The binder covers a largely helical patch on a polymerase nucleotidyl transferase domain-containing protein from Actinomycetota. Here a helix near the start of the target chain lies beside a later one, and together they present nonpolar side chains edged by polar and acidic ones.

Target sequence: MLDAAAPILRSIAEEHGYSRLAVFGSVARRRARDDSDIDLVVEAPAGISSFDFIRFRQLLEQVLGRQIDLVEYGGLKPGLDDDIRREAVLL

The binder is a nanobody, starting as: QLQLVESGGGLVQAGGSLRLSCTASGSARNMGWFRQGPGKEREFVAVILIPLGSTYYVDSVKGRFTISRDNAKNTLYLQMNSLKSEDTAVYYCAATAGPDAELFSYWGKGTRVTVSS

Folding the sequences together gives this model.
């Protein structure tokens, strides 16, 4: 599913100043169903607004045709989000 | 179901230009161009997100290639300028249609572009 999309997602991220875009959750574990949300984590540029972050997520959703749970590396909490850090697979 | 027909390929000298066309038989959510050069795997070239109109390109073609779409005709274009020998490839039109999770499930048969130097 993501193999054909990965170059496109990287291009969107780069154009908007994001880096280290990675997948986690059921897609990273290769257990995703057709109706599963797609879990992504990303490094946002300094000073990015909430509006810009939401717009970036929406662009990724447009490419994937699926809802996306998008989180920032900087927002991950120790202990609570350690699974995300361990699972993430760079796109 | 969705059918994609490319045209506009040919032989061109380095530095020249070509415009590729792809006519779709129906609506698509994302449309794009991919290419496969001799002995290489198929690679992404450009995409236009529909209906938003946002466009994205592989780095090697930025500033030289322009993707566009005529919504009324369901036709996708790729304007290729300043062509280089490394642009030699079969160019494929591809599309995502409907809400399914299988991206770029529809492909044309391709049109050959040869850039001589």
């Amino acid at each position: 599913m993501l193999d054909a999309a990965a170059p496109i997602l990287r291009s969107i991220a780069e154009e908007h100043g994001y880096s280290r875009l990675a997948v986690f959750g059921s897609v990273a574990r290769r257990r995703a169903r057709d109706d599963s949300d797609i879990d992504l984590v990303v490094e946002a540029p300094a000073g990015i607004s909430s509006f810009d972050f939401i717009r970036f997520r929406q662009l990724l959703e447009q490419v994937l045709g699926r809802q996306i749970d998008l989180v920032e590396y900087g927002g991950l909490k120790p202990g609570l989000d350690d699974d995300i850090r361990r699972e993430a697979v760079l796109l | 179901q969705l059918q994609l027909v490319e045209s506009g390929g040919g032989l061109v000298q380095a530095g020249g230009s070509l415009r590729l066309s792809c006519t779709a038989s129906g609506s698509a959510r994302n449309m794009g161009w991919f290419r496969q050069g001799p002995g290489k795997e198929r690679e992404f070239v450009a995409v236009i997100l529909i209906p938003l109109g946002s466009t994205y390109y592989v780095d090697s073609v930025k500033g030289r290639f322009t993707i566009s779409r005529d919504n009324a005709k369901n036709t996708l274009y790729l304007q290729m300028n300043s062509l280089k020998s490394e642009d030699t490839a079969v160019y494929y039109c591809a599309a995502t249609a409907g809400p399914d999770a299988e991206l770029f499930s529809y492909w044309g048969k391709g049109t050959r572009v040869t850039v001589s130097s």

Every structure and outcome here comes from computation, and none has been measured. Each round alters the running best, initially this starting design. Residues are numbered sequentially along each chain, without an antibody scheme, and belong to the binder unless assigned to the target.

The first round pairs P51T with Y56F. P51 grazes target Q62, while Y56 lies against target S11, I12 and E15 and hydrogen-bonds to target H16. What is the predicted verdict? Detrimental, so the starting design stays. The variant has no reliable pose. Phenylalanine lacks tyrosine's hydroxyl, which may cost the hydrogen bond, but P51T could also be responsible.

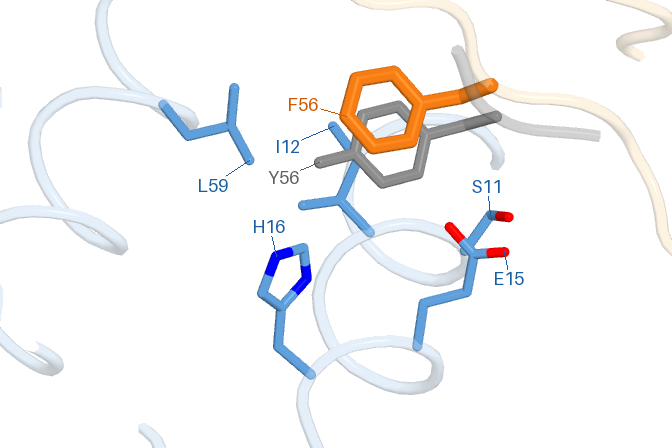
Y56F is shown with the old side chain gray, the new one orange, and target S11, I12, E15 and H16 blue. Dashes in these pictures mark polar contacts in a single prediction; some don't hold up in repeat predictions, and the text doesn't count them.

Next come S54F, at a serine that skims target L59, and Y56R, at that same tyrosine. For predicted binding, is this an upgrade or a downgrade? A downgrade, again without a dependable pose. Arginine may fit the ring's site poorly, or phenylalanine may crowd position 54.

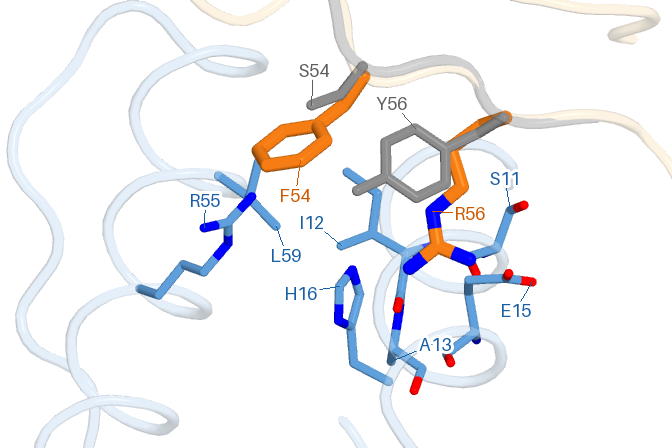
S54F and Y56R are overlaid on the earlier pose near target I12, E15, H16 and L59.

A101R and L103F replace an alanine touching target R66 and a leucine touching target A5 and L64. What is the expected affinity change? An increase, and both enter the running best. F103 nestles against target A4, A5, I8 and V63, whereas R101 makes only glancing contacts. N30 gains a hydrogen bond to target Q62, while V47 and L52 lose contacts. The broader ring probably fills this nonpolar patch better, though this round cannot separate the two substitutions.

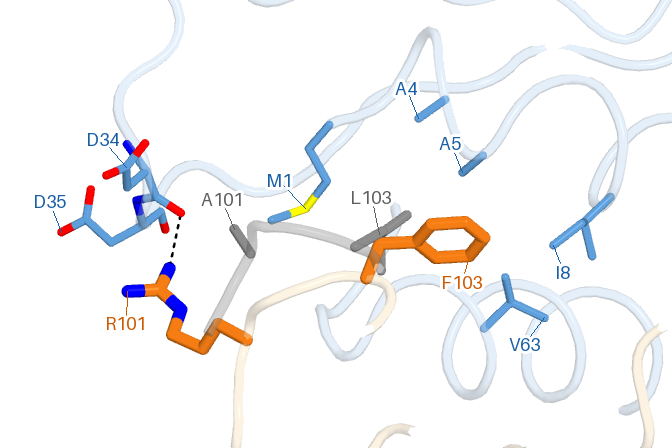
A101R and L103F appear with target M1, A4, A5, I8 and V63.

L49 now rests on target V63. Would you expect L49D to help the binder engage? No, it is predicted to hinder engagement severely, and no credible pose emerges. A carboxylate probably pays heavily for shedding water beside a nonpolar side chain.

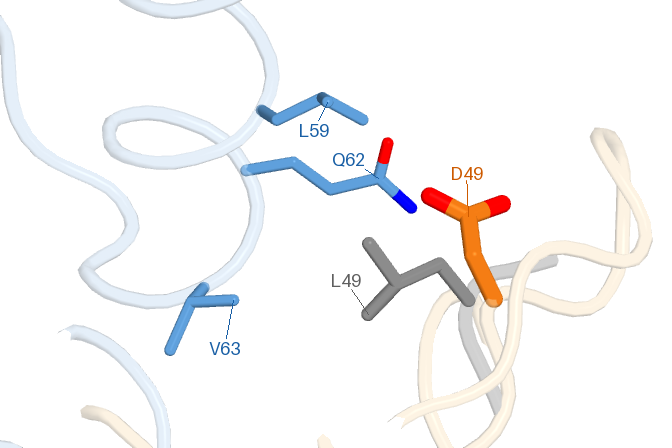
L49D is overlaid on the earlier pose near target L59, Q62 and V63.

N30D and F104H alter an asparagine hydrogen-bonded to target Q62, including its backbone, and a ring that brushes target I8. The computed verdict? Strongly detrimental, with no trustworthy placement. Aspartate cannot donate hydrogen bonds as asparagine's amide does, and histidine is more polar than phenylalanine. Either could matter.

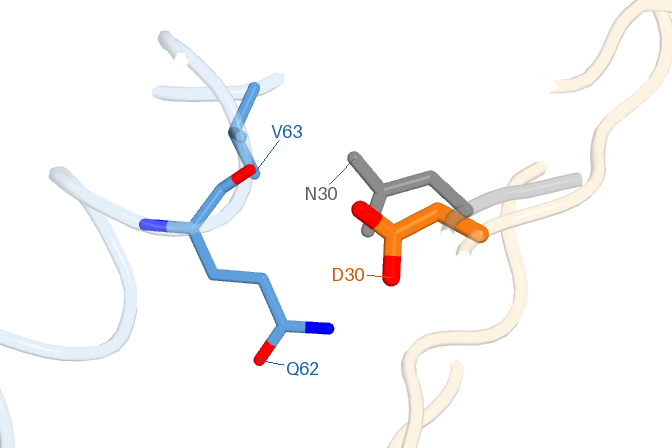
N30D is overlaid on the earlier pose beside target Q62 and V63.

Y56R returns alongside E102K. Y56 spans target S11, I12, E15 and H16, while E102 has no lasting contact. Is this a predicted upgrade or downgrade? A steep downgrade, with no settled pose. Arginine might seem suited to acidic target E15, but any attraction apparently fails to offset the lost ring or the charge reversal at 102.

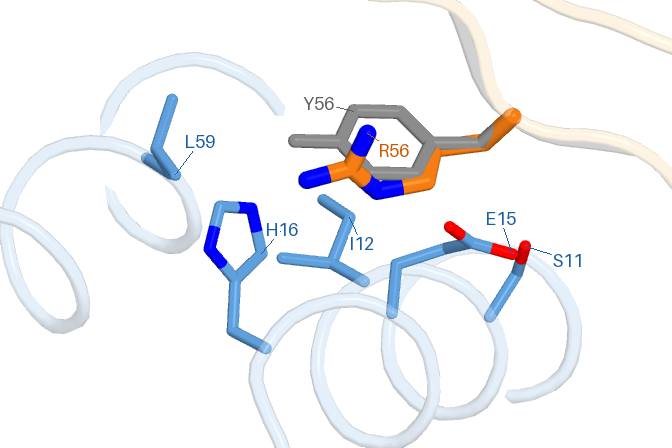
Y56R is overlaid on the earlier pose beside target S11, I12, E15 and H16.

P51D replaces a proline that now makes no consistent contact. How is affinity expected to change? It increases, and D51 is carried forward. D51 leans on target Q62 and hydrogen-bonds to it through its own backbone, while N30 loses one bond to that residue. Proline has no backbone NH and restricts the loop, so the benefit may owe more to the backbone than to the charge.

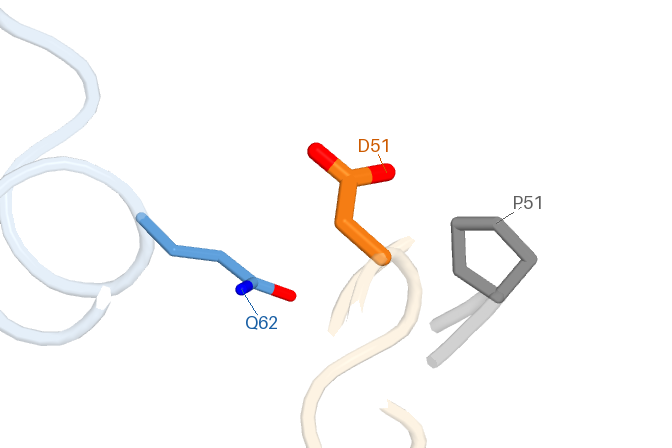
P51D appears beside target Q62, with the old binder laid onto the new pose.

Consider N30I with F104L. N30 touches target Q62 and bonds to its backbone, and F104 just reaches target I8. Would you expect the pair to help? No, predicted engagement is about the same, and the running best stands. I30 meets target V63, and L104 still grazes target I8. Around target Q62, the binder's R29 and L52 gain contacts while L49, I50 and D51 lose them, perhaps an even trade.

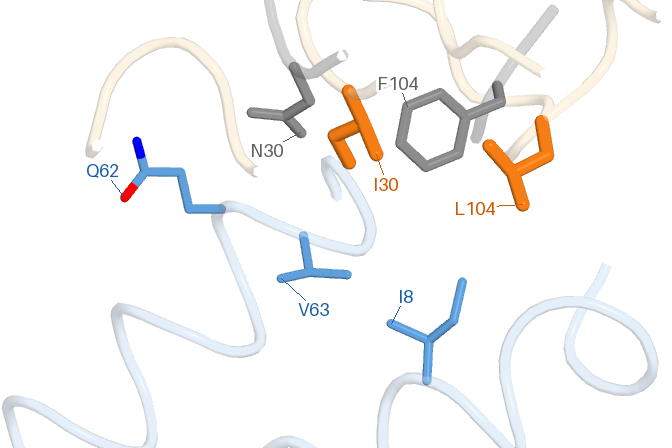
N30I and F104L appear with target I8, Q62 and V63.

Now F104L alone replaces the ring beside target I8. What verdict does prediction give? Detrimental. Leucine keeps the light touch, but F103 loses target A4 and D51 loses its backbone bond. The ring may support its neighbours, and N30I may have compensated for its absence in the previous round.

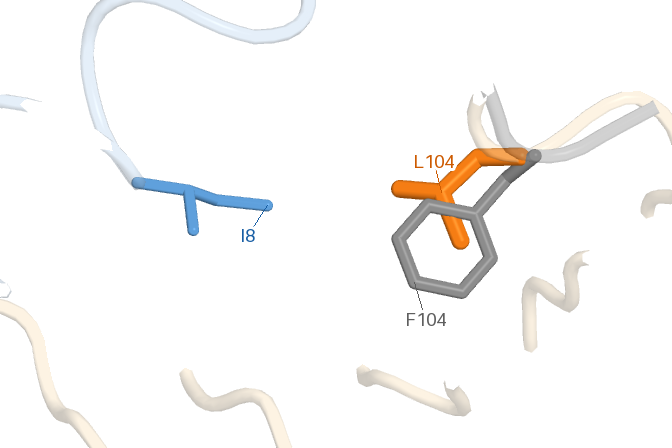
F104L is shown beside target I8.

L52N and Y56E come together. L52 has no persistent contact, while Y56 lies along target S11, I12, E15 and H16, hydrogen-bonded to that histidine. Is modelled binding upgraded or downgraded? Sharply downgraded, with no reliable pose, so neither is kept. Glutamate removes the ring and may repel target E15, though L52N could contribute.

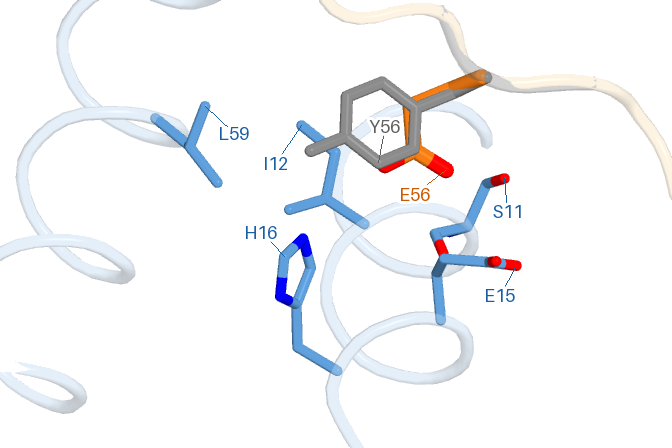
Y56E is overlaid on the earlier pose beside target S11, I12, E15 and H16.

R29K and N30L change an arginine with no stable contact and the asparagine bonded to target Q62. What is the expected affinity change? An increase, and both join the running best. K29 stays free, L30 skims target V63, and L49 gains target L59, while I50 and D51 lose their backbone bonds to target Q62. A nonpolar residue may suit position 30, but the contacts do not clearly explain the gain.

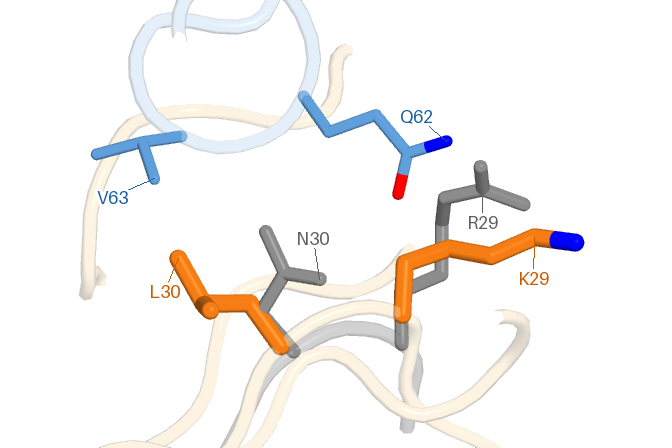
R29K and N30L appear with target Q62 and V63.

V47 sits against target I8, and L49 against target L59 and Q62. Would you expect V47N with L49S to help? No, the pair is predicted to hinder engagement greatly, and no convincing pose is found. These polar replacements probably cover the target's nonpolar side chains poorly.

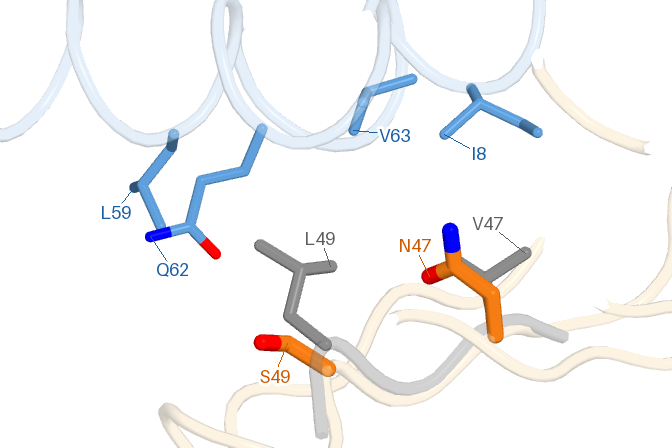
V47N and L49S are overlaid on the earlier pose near target I8, L59, Q62 and V63.

S54L and P99G replace a serine grazing target L59 and a proline without a steady partner. The predicted verdict? Detrimental. Neither position gains contacts. Elsewhere R101 forms a salt bridge with target D34 and F103 reaches target L64, while F44 loses target S11. Glycine may loosen its loop, but the contacts leave the decline unexplained.

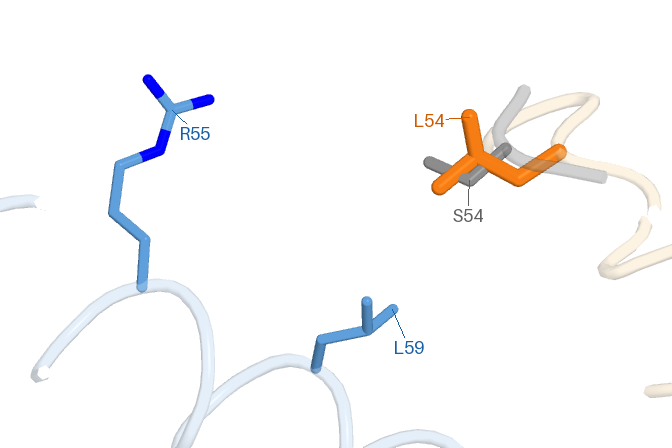
S54L is shown near target R55 and L59.

F103L restores leucine where the ring contacts target M1, A4, A5, I8 and V63. Is that a predicted upgrade or downgrade? A major downgrade. L103 touches target M1, A5 and L64, missing the rest, and F44 and V47 each lose a contact. This lone substitution supports the idea that the ring drove the earlier gain, when it arrived with A101R.

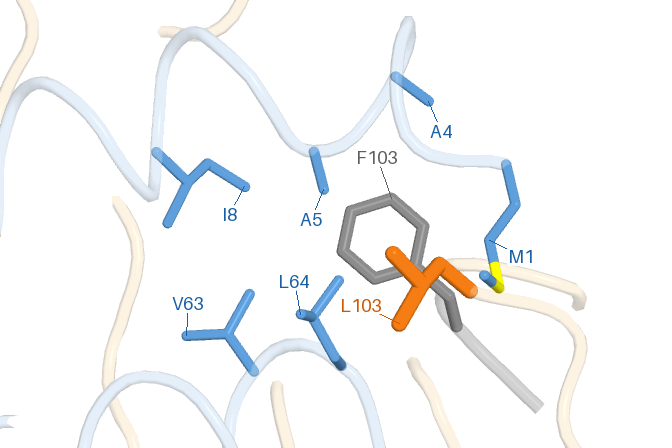
F103L appears with target M1, A4, A5, I8, V63 and L64.

The same F103L now accompanies L52P, at a leucine resting on target L59 and Q62. What should happen to computed affinity? A large decrease. P52 makes only faint contacts, and L103 again misses target A4 and I8. I50 and D51 regain their backbone bonds to target Q62, apparently too little to repay the lost packing.

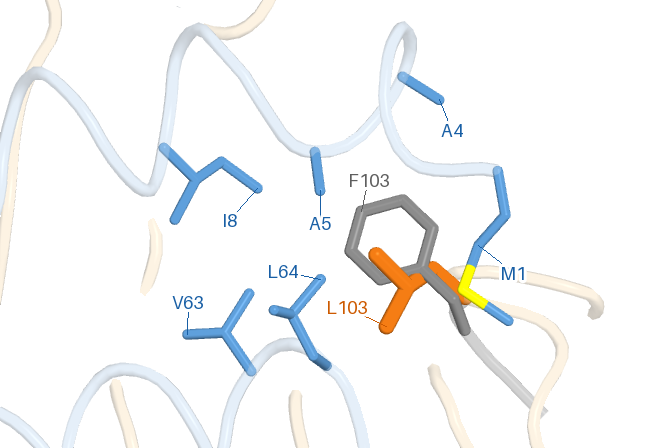
F103L is shown among target A4, A5, I8, V63 and L64.

Y56W and F103I change the tyrosine bonded to target H16 and the ring covering target A4, I8 and their neighbours. Would you expect them to help? No, they are expected to hinder engagement badly. W56 reaches target L59 and V63 and bonds to target E15, but leaves target H16. I103 retains only target A5 and V63. Losing the ring at 103 could explain the drop, so tryptophan's own effect is uncertain.

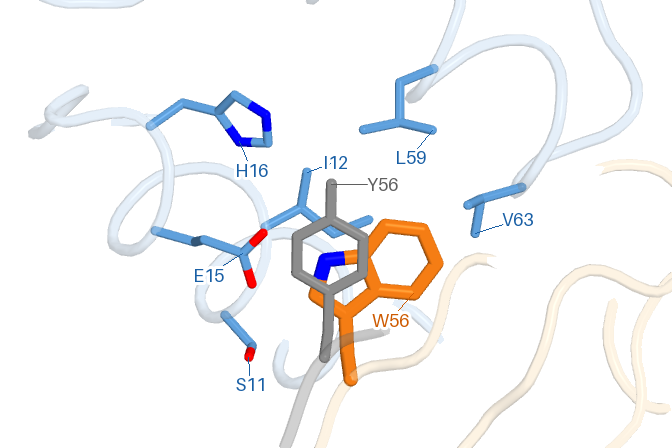
Y56W appears with target S11, I12, E15, H16, L59 and V63.

The best design overall carries R29K, N30L, P51D, A101R and L103F. It is predicted to bind far better than the start, with moderate confidence in its modelled interface.

Final sequence: QLQLVESGGGLVQAGGSLRLSCTASGSAKLMGWFRQGPGKEREFVAVILIDLGSTYYVDSVKGRFTISRDNAKNTLYLQMNSLKSEDTAVYYCAATAGPDREFFSYWGKGTRVTVSS

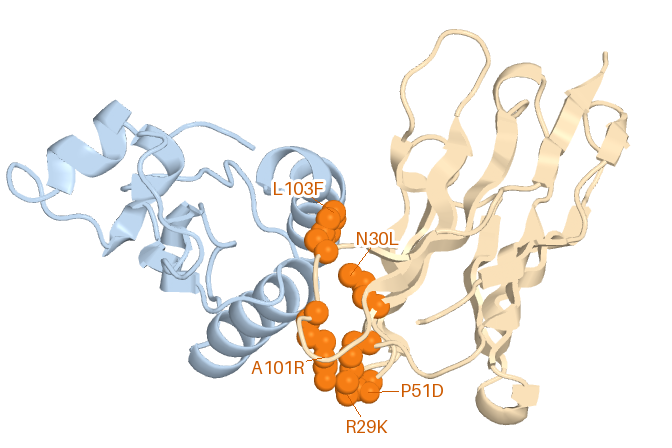
The final complex shows the target in pale blue and the binder in pale orange, with side chains changed from the start as orange spheres.

For this target, the predictions favor phenylalanine at 103, covering target M1, A4, A5, I8 and V63, and another at 104 beside target I8. They favor tyrosine at 56, lying along the first helix and bonding to target H16, although it is never replaced alone. Nonpolar F44 and V47 also cover target I8, while L49 and L52 cover target L59 and Q62, and the backbone of Y57 bonds to target S11. Aspartate is preferred to proline at 51, and leucine at 30 does well alongside K29. The predictions discourage charged or small polar residues at 49, charge at 56, and giving up the ring at 103, even when hydrogen bonds are gained elsewhere.